Designing an antibody Fv against Ferrimonas TusB

TusB is a subunit of a bacterial sulfurtransferase complex, and this one comes from Ferrimonas. The site is a helix near its C terminus, together with the residues flanking that helix and the N-terminal loop.

Target sequence: MSSLASLPTLHTLSQICANPDALMQQLRYRNNGDPVLLLQDAVLMAQQPRFSDSLNQLQLYILNDDLVARGVTIAPNVNATIIDYSQFVQLTLNTQQQVAW

Starting binder: VH: QVQLQQSGDDLVKPGASVKLSCKASGYTSKINLIDWIKQRPGQGLEWIGRILVSEGEAYYNEIFKGKATLTVDISSSTAYIQLSSLSSEDSAVYFCARLDIDYKAFDYWGQGTSVTVSS VL: DIQMTQSPASLSASVGETVTITCRTSGDVGINFAWYQQKQGKSPQLLVYNANNLADGVPSRFSGSGSVTQYTLKISSLQPEDFGNYYCQHLYLGPITFGGGTKVEIK

Predicted complex (target, then binder):
Amino acid sequence: MSSLASLPTLHTLSQICANPDALMQQLRYRNNGDPVLLLQDAVLMAQQPRFSDSLNQLQLYILNDDLVARGVTIAPNVNATIIDYSQFVQLTLNTQQQVAW
Amino acid sequence: QVQLQQSGDDLVKPGASVKLSCKASGYTSKINLIDWIKQRPGQGLEWIGRILVSEGEAYYNEIFKGKATLTVDISSSTAYIQLSSLSSEDSAVYFCARLDIDYKAFDYWGQGTSVTVSS
Amino acid sequence: DIQMTQSPASLSASVGETVTITCRTSGDVGINFAWYQQKQGKSPQLLVYNANNLADGVPSRFSGSGSVTQYTLKISSLQPEDFGNYYCQHLYLGPITFGGGTKVEIK
């Protein structure tokens, strides 16, 4: 094989970060192209405009069930893919490994 | 402990359909994936497809689309495969197996169901 | 699609010998690689997951190694109960691919 394809890692966050700098510090081992999935309380960051610029640096996914459970409406400028459990399974299977932060 | 109990062997006529079952018990995971694998006599393993037991969504190997239909009864945690328009090429042992989503490998297998298509 | 070639297709070895089975992939599947043993008339059983981790209850004479595009299963000090078929497996972007299998016969 003359070259190797980079296999993405799925990064999951379950807790809200204190600020956008803390968010990016938590994700410091992320490679470009690695998907990031917000779960549980981490979904609250997506409704807060102060996080929008940092979240838009990510290939961002958000679990719909966790948004619904918390009554969260995503801020208008956040670019994210909202997924259900079936899509969560597919996302996991389409990555090499998963890391929870 | 996870256990997969498959339905008994079948002898069927060409052109008929058969429906095989795989009852899952002992699941402790939030995600329950059951895959189906075919093995013809003296041959290797062929992946047929996968079903997410909690949602009923199925994913297929392209070569088995139109041949196999995967379904689930969520209340009984029983996965099914229906094989249609049976021919001699469908005579095989059919396994169900649990896919561990973290290791992406089959850690538990059913005992297999033999389907024999006879004229 | 990621192609996979398993070799050899068969081998014969004496009790106590060390044997090696190889699978090569056309693209990087990383750690999503597993090995199975299937004894005649039985279901396959997981031997190795994540390329080099032994499944519970598997004897330590089995070991897996490799990464990227080349993976090996090594059986040290072959025993009579190791007779059977061996299959490698990877998962890439959802689908499962099995190797063609290796029949291990004890001389």

All structures and binding effects described here are inferred by computation, and none has been measured. Numbering runs sequentially along each chain. Binder residues carry the label VH or VL, and unlabelled residues belong to the target. Each variant is compared with the parent sequence, meaning the best design up to that point.

The first variant has serine in place of VH Glu57, isoleucine in place of VH Leu99 and histidine in place of VL Tyr92. In the parent, the glutamate hydrogen-bonds to Ser86, the leucine grazes Leu93 and the tyrosine rests against Leu7. For this variant, the predicted affinity declines. No reliable pose emerges, and the loss cannot be assigned to any one mutation.

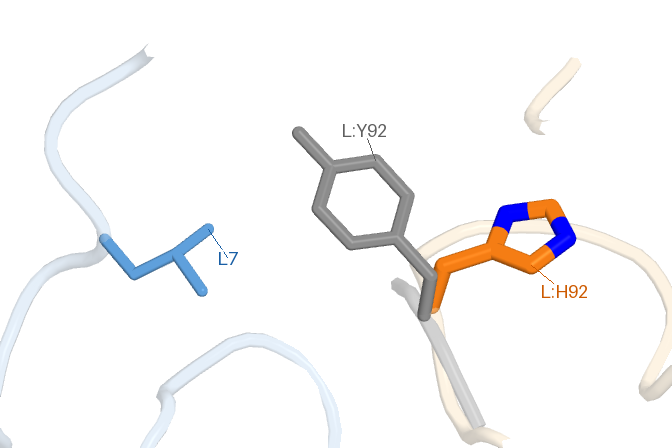
Histidine in place of VL Tyr92 near Leu7, overlaid on the parent's pose, with the old side chain gray, the new one orange and target residues blue. Dashes in these pictures mark polar contacts in a single prediction; the discussion ignores those that don't recur across predictions.

Next comes asparagine in place of VL Gly30, a CDR-L1 residue that only brushes Gln96. Against the parent, the computed outcome is strongly negative for binding. The variant has no dependable pose, and the glycine's slight contact does not explain so large a change.

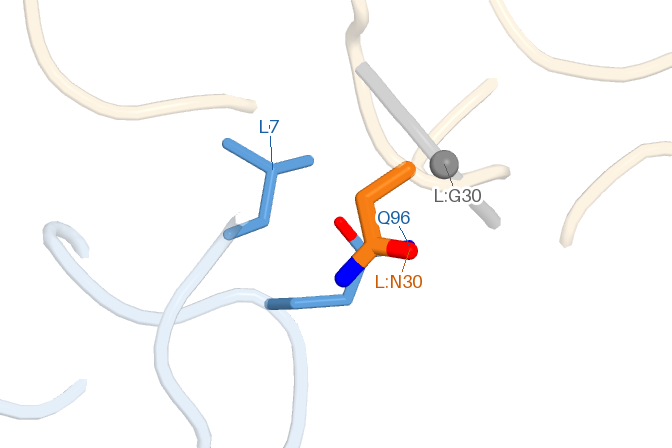
Asparagine in place of VL Gly30, overlaid on the parent's pose, with Leu7 and Gln96.

Another variant puts leucine in place of VH Ile101, which sits in CDR-H3 against Val89 and Thr92. With this mutation, predicted binding goes up, and the variant becomes the parent sequence. Leucine keeps those contacts and also reaches Leu93, while VH Leu52 picks up Tyr85 and VL Asp28 picks up Leu4. Leucine branches one carbon farther from the backbone than isoleucine, which probably suits this nonpolar face of the helix.

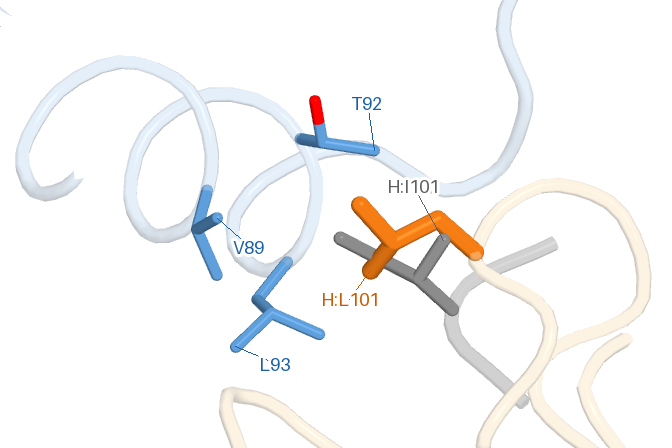
Leucine in place of VH Ile101, with Val89, Thr92 and Leu93.

Asparagine in place of VL Gly30 is tried on this new parent, where the glycine still lies at the edge of Gln96. The variant is predicted to associate with the target far less readily than the parent. Again there is no trustworthy pose from which to read a cause.

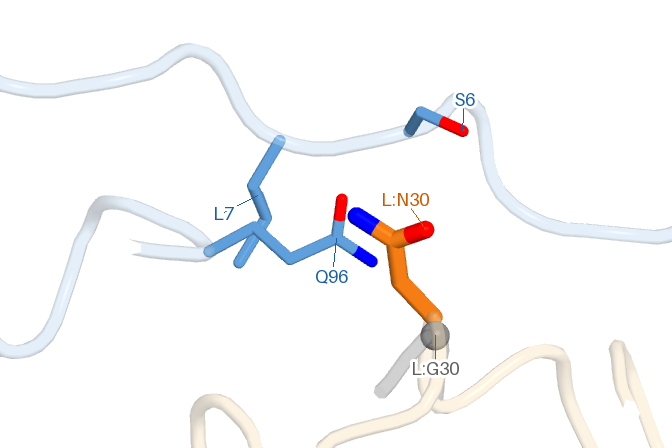
Asparagine in place of VL Gly30, overlaid on the parent's pose, with Ser6, Leu7 and Gln96.

The next variant combines tyrosine in place of VH Leu33, phenylalanine in place of VL Tyr92 and methionine in place of VL Leu93. The original residues contact, respectively, Val89, Leu4, and both Leu7 and Asn94. Given these mutations, the variant is expected to fall far short of the parent in binding. Its placement is uncertain. A bulky ring could crowd Val89, but the VL changes may matter as much.

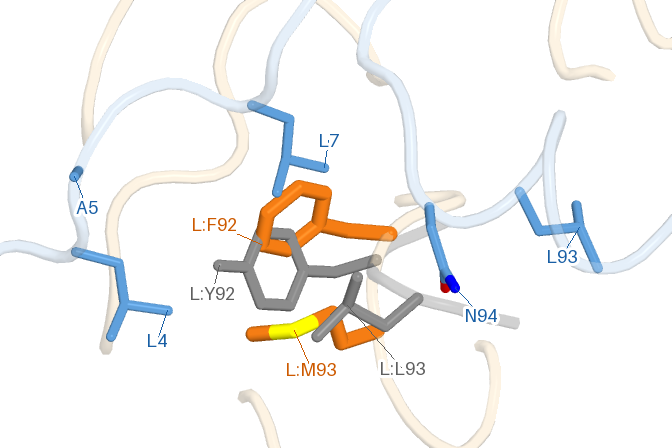
Methionine in place of VL Leu93 and phenylalanine in place of VL Tyr92, overlaid on the parent's pose, with Leu4, Ala5, Leu7, Leu93 and Asn94.

Alanine then goes in place of VH Lys104. This CDR-H3 lysine lies against Thr92 and hydrogen-bonds to the backbone of Thr92 and Thr95. For the alanine variant, the predicted affinity drops sharply, and no reliable pose is found. Backbone carbonyls exposed at the end of a helix are good partners for a lysine's amino group, and alanine has neither the reach nor the donor to serve them.

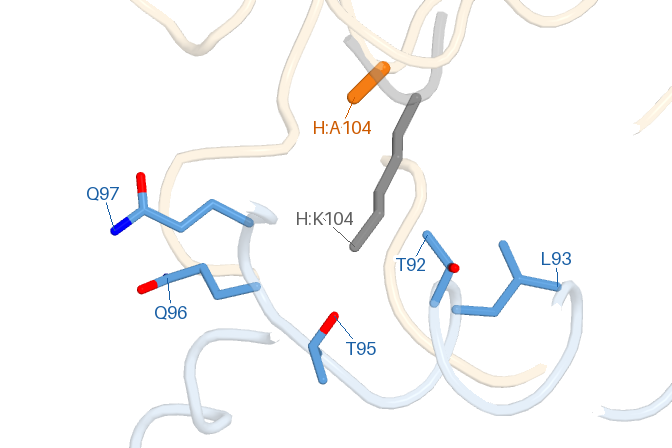
Alanine in place of VH Lys104, overlaid on the parent's pose, with Thr92, Leu93, Thr95, Gln96 and Gln97.

A further variant has threonine in place of VH Ile31, serine in place of VH Asp102 and leucine in place of VL Pro95. The isoleucine nestles against Tyr85, Phe88 and Val89, the aspartate touches and hydrogen-bonds to Gln98, and the proline makes no consistent contact. The computed outcome is positive for binding, and all three mutations enter the parent sequence. Threonine keeps the isoleucine's partners, serine only skims Gln98, and the leucine stays off the target. VH Tyr59 now meets Gln90. The hydrogen bond to Gln98 appears dispensable, but which mutation helps is unresolved.

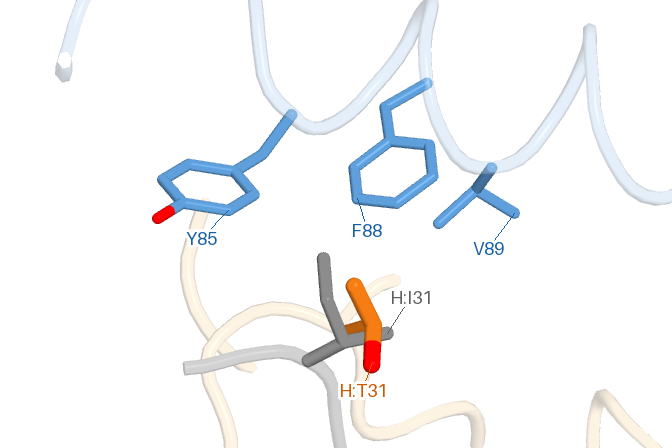
Threonine in place of VH Ile31, with Tyr85, Phe88 and Val89.

Next are lysine in place of VH Leu33, lysine in place of VH Leu99 and aspartate in place of VL Tyr92. The leucines lie against Val89 and lightly against Leu93, respectively, and the tyrosine against Leu7. With these mutations, predicted binding goes down steeply, leaving no convincing pose. Each puts a charge beside a nonpolar target side chain, where shedding water is likely to be costly.

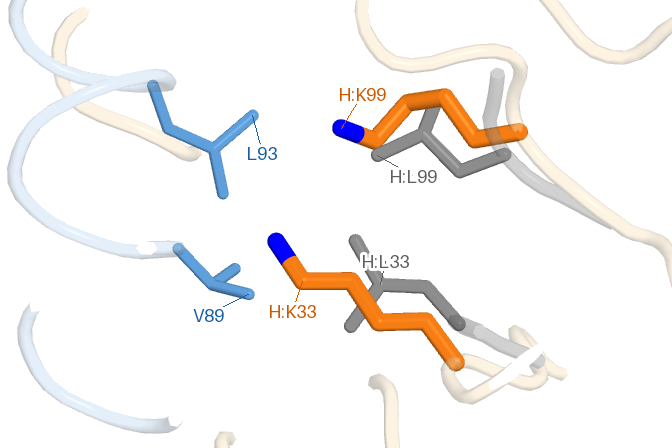
Lysine in place of both VH Leu33 and VH Leu99, overlaid on the parent's pose, with Val89 and Leu93.

Another variant has asparagine in place of VH Lys104, which in this parent rests on Thr92 and bonds to the backbone of Thr92, Thr95 and Gln96. The modelled variant associates far less readily than the parent, and its pose is unresolved. Asparagine can donate hydrogen bonds, but it is short and neutral, so polarity alone seems insufficient here.

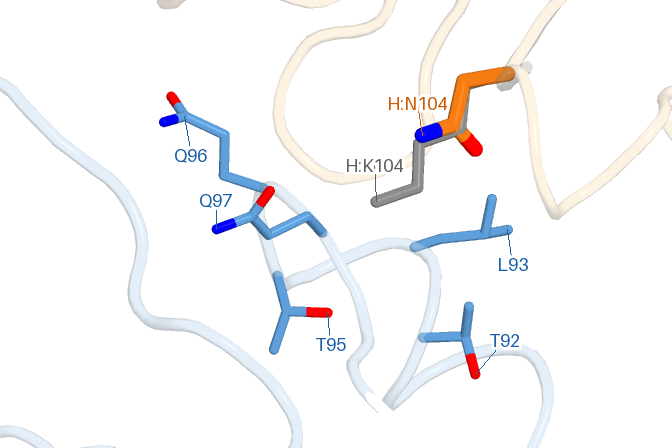
Asparagine in place of VH Lys104, overlaid on the parent's pose, with Thr92, Leu93, Thr95, Gln96 and Gln97.

Asparagine in place of VL Gly30 is now tested on the current parent, whose glycine again just grazes Gln96. Given this mutation, the variant is expected to surpass the parent in binding, and it is carried forward. The asparagine itself only grazes Gln96 too. However, VL Val29 now lies along Leu4, Ala5 and Ser6, and VL Ile31 stops packing against Gln96, suggesting that CDR-L1 settles differently. The same mutation fared much worse before the changes at VH 31, VH 102 and VL 95, so its effect may depend on that background or reflect variability in the prediction.

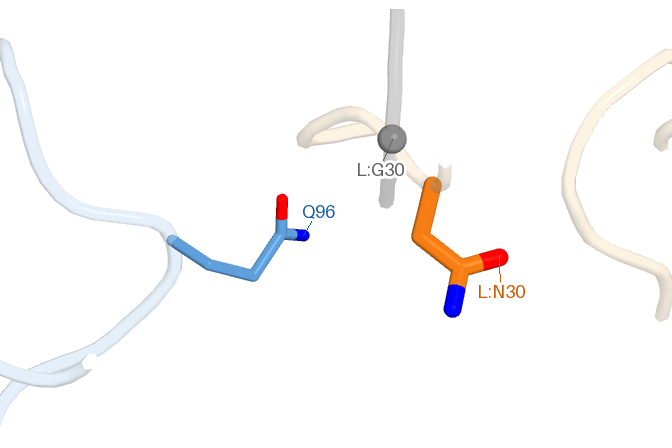
Asparagine in place of VL Gly30, with Gln96.

The following variant has phenylalanine in place of VH Glu57, aspartate in place of VL Ile31 and histidine in place of VL Tyr92. The glutamate hydrogen-bonds to Ser86, and the isoleucine has a backbone hydrogen bond with Gln96. The tyrosine touches Leu4 and Leu7 and bonds to the Ala5 backbone. For this variant, the predicted affinity declines greatly. Phenylalanine touches Ser86 without bonding to it, and neither aspartate nor histidine holds a contact. VH Tyr59 loses its bond to Ser86, VH Lys104 its packing on Thr92, and VL Ile2 its contact with Leu4. New contacts from VL Asp28 to Leu4 and VL Asn30 to Leu7 apparently cannot compensate.

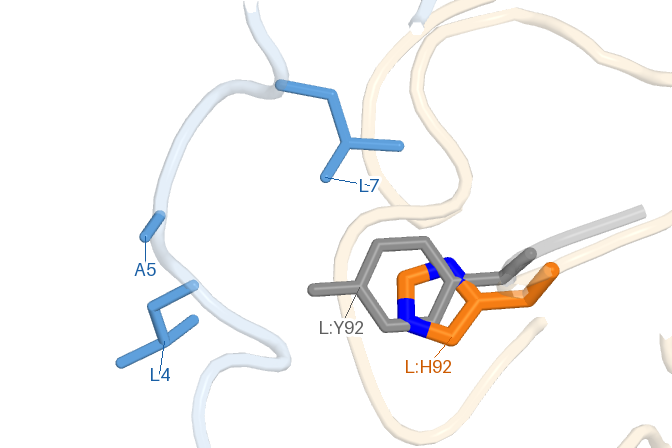
Histidine in place of VL Tyr92, with Leu4, Ala5 and Leu7.

Next, isoleucine returns in place of both VH Thr31 and VH Leu101, with glycine in place of VL Leu93. The threonine contacts Tyr85, Phe88 and Val89, VH Leu101 spans Val89, Thr92 and Leu93, and VL Leu93 touches Asn94. The computed outcome is heavily negative for binding. VH Ile31 keeps the same partners, but VH Ile101 misses Val89, and the glycine only skims Leu7, Leu93 and Asn94. VH Leu99 gains Leu93, while VL Ile31 loses its bond with Gln96. The result fits a preference for leucine at VH 101, though the other mutations may contribute.

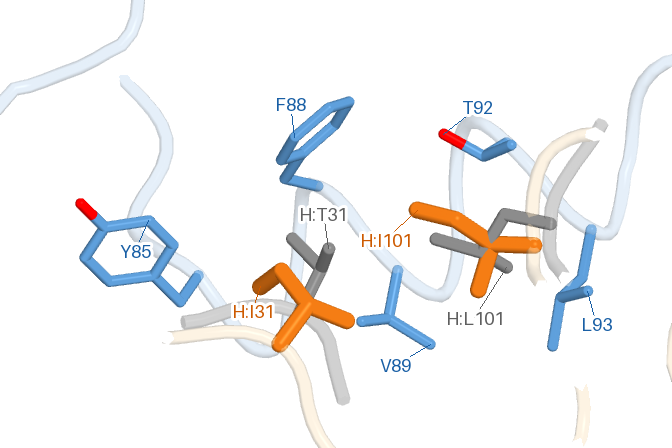
Isoleucine in place of both VH Leu101 and VH Thr31, with Tyr85, Phe88, Val89, Thr92 and Leu93.

Threonine is then tried in place of VH Lys104, which lies against Thr92 and Leu93 and bonds to the backbone of Thr92 and Thr95. With threonine here, predicted binding goes down by a wide margin. The binder adopts a different pose, in which the threonine hydrogen-bonds to Gln90 and Asn94. Like alanine and asparagine, it is short and uncharged, which suggests that the lysine's length and charge help anchor the original pose.

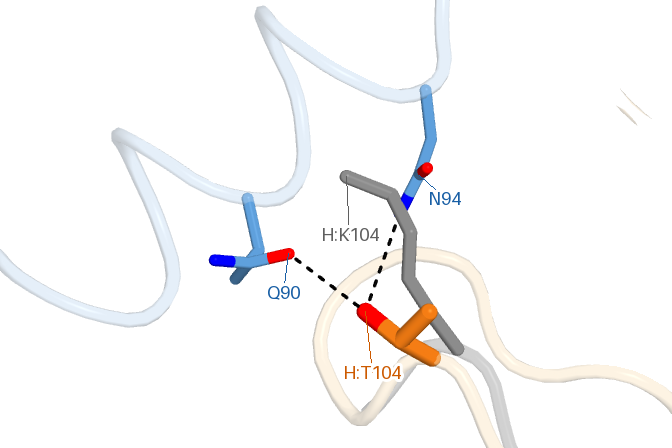
Threonine in place of VH Lys104, with the parent overlaid on the new pose, beside Gln90 and Asn94.

Another variant has glutamine in place of VH Glu55, a CDR-H2 residue whose negative charge sits near that of Asp84. It is predicted to associate about as readily as the parent, which is retained. Glutamine removes the like-charge pairing and lightly touches Tyr85 and Ser86. The repulsion may be small to begin with, perhaps because water screens it.

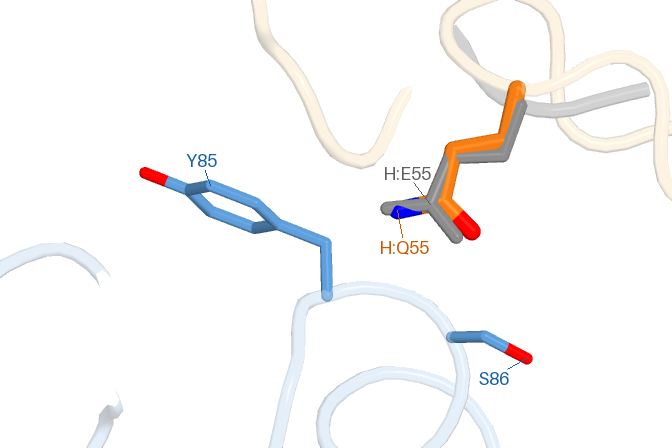
Glutamine in place of VH Glu55, with Tyr85 and Ser86.

Glutamine is also tested in place of VH Leu101, which covers Val89, Thr92 and Leu93. Given this mutation, the variant is expected to bind far more weakly than the parent. Glutamine keeps only Thr92, and VL Val29 comes away from Leu4, Ala5 and Ser6. A polar amide is probably a poor match for the valine and leucine of this patch, despite its similar size.

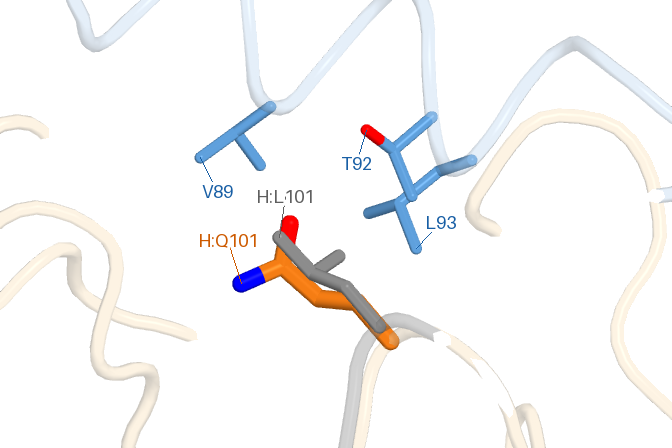
Glutamine in place of VH Leu101, with Val89, Thr92 and Leu93.

A CDR-H2 variant has glutamine in place of VH Arg50, proline in place of VH Leu52, glutamine in place of VH Glu55 and leucine in place of VH Glu57. In that order, the old residues brush Leu93, rest on Ser86 and Val89, sit near Asp84, and hydrogen-bond to Ser86. For this variant, the predicted affinity falls a long way, with no reliable pose. Glutamine at VH 55 made little difference alone, so the other mutations are likelier causes. Proline, for instance, could distort the loop and leave Val89 less covered.

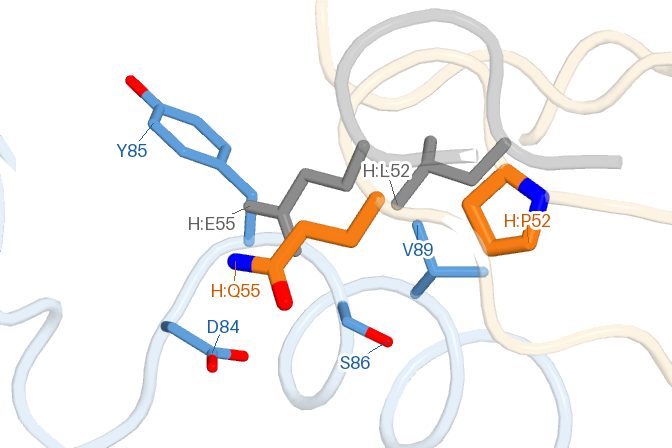
Proline in place of VH Leu52 and glutamine in place of VH Glu55, with Asp84, Tyr85, Ser86 and Val89.

Next is leucine in place of VL Asn32, which touches Gln96 and hydrogen-bonds to its backbone. Against the parent, the computed outcome is strongly negative for binding. Leucine contacts Leu7 and Gln96 but cannot form the side-chain hydrogen bond, and the neighbouring VL Ile31 loses its own bond with Gln96. The added nonpolar contact seems a poor exchange for these polar ones.

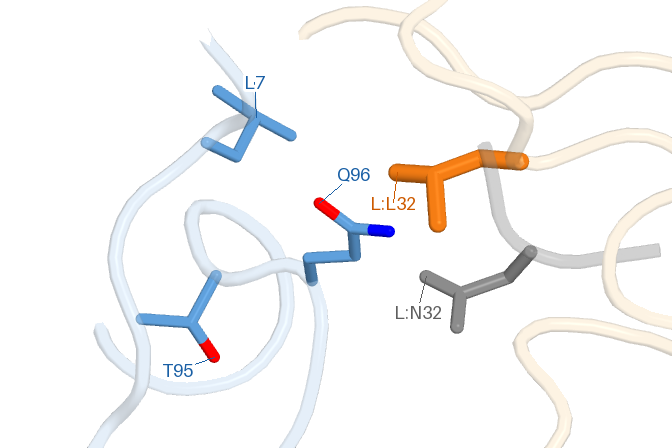
Leucine in place of VL Asn32, with Leu7, Thr95 and Gln96.

Another combination has phenylalanine in place of VH Asn32, glutamine in place of VH Tyr59, aspartate in place of VL Asn30 and lysine in place of VL Leu93. VH Asn32 has no consistent contact, VH Tyr59 hydrogen-bonds to Ser86, VL Asn30 grazes Gln96 and VL Leu93 touches Asn94. With these mutations, predicted binding goes up, and all four are kept. The phenylalanine stays off the target, the glutamine skims Gln90 and Leu93, the aspartate still grazes Gln96, and the lysine lies against Leu7. VH Arg50 now rests on Leu93, and VH Glu55 bonds to Ser86, perhaps making up for the tyrosine's lost bond. No single mutation can be credited.

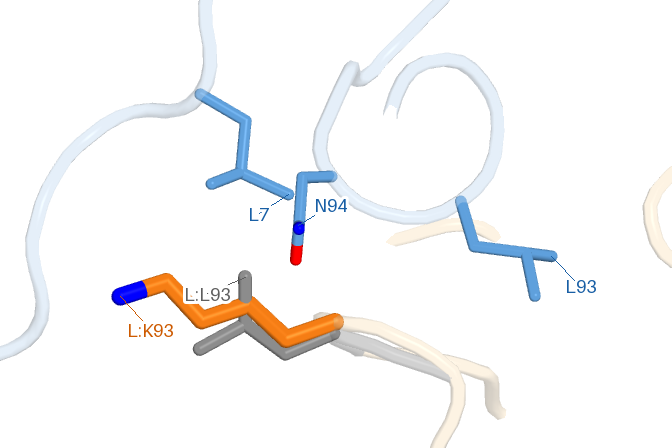
Lysine in place of VL Leu93, with Leu7, Leu93 and Asn94.

This variant is the best design overall, with a confidently modelled interface and far better predicted binding than the start. It carries VH Thr31, Phe32, Gln59, Leu101 and Ser102, and VL Asp30, Lys93 and Leu95.

Final binder: VH: QVQLQQSGDDLVKPGASVKLSCKASGYTSKTFLIDWIKQRPGQGLEWIGRILVSEGEAQYNEIFKGKATLTVDISSSTAYIQLSSLSSEDSAVYFCARLDLSYKAFDYWGQGTSVTVSS VL: DIQMTQSPASLSASVGETVTITCRTSGDVDINFAWYQQKQGKSPQLLVYNANNLADGVPSRFSGSGSVTQYTLKISSLQPEDFGNYYCQHLYKGLITFGGGTKVEIK

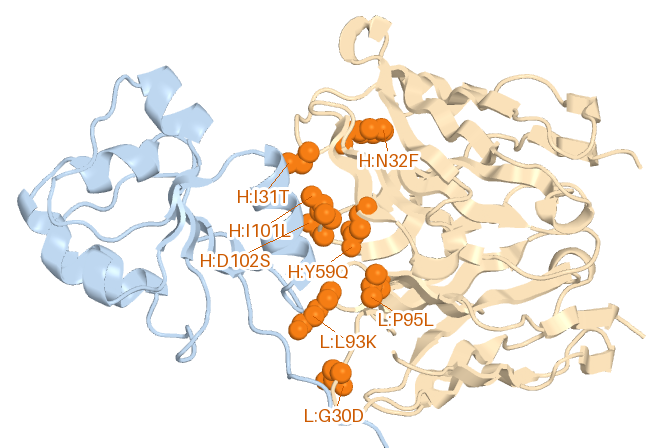
The whole final complex, with the target pale blue, the binder pale orange and side chains that differ from the start as orange spheres.

The predictions favor a binder that covers the target helix with well-fitted nonpolar groups and hydrogen-bonds to the backbone at its end. The clearest preferences come from single mutations. VH 101 is best as leucine, spanning Val89, Thr92 and Leu93, ahead of isoleucine and far ahead of glutamine. VH 104 favors a long, positively charged donor, lysine, to reach the backbone of Thr92 and Thr95. VL 32 favors asparagine, which bonds to the Gln96 backbone, over nonpolar leucine.

Around this core, VH Thr31, Leu33 and Leu52 cover Tyr85, Phe88 and Val89, VH Glu55 bonds to Ser86, and VL Leu91 meets Leu93. VL Val29 and Tyr92 hold the target's N-terminal loop. Every variant that replaces VH Leu33, VH Leu52, VH Glu57 or VL Tyr92 is predicted to bind worse, though always alongside other mutations. The predictions argue against shortening VH Lys104, placing polar or charged groups directly against Val89, and trading the Gln96 hydrogen bonds for nonpolar contact. They show little gain from neutralizing VH Glu55, and they suggest retesting a peripheral position such as VL 30 whenever the parent sequence changes.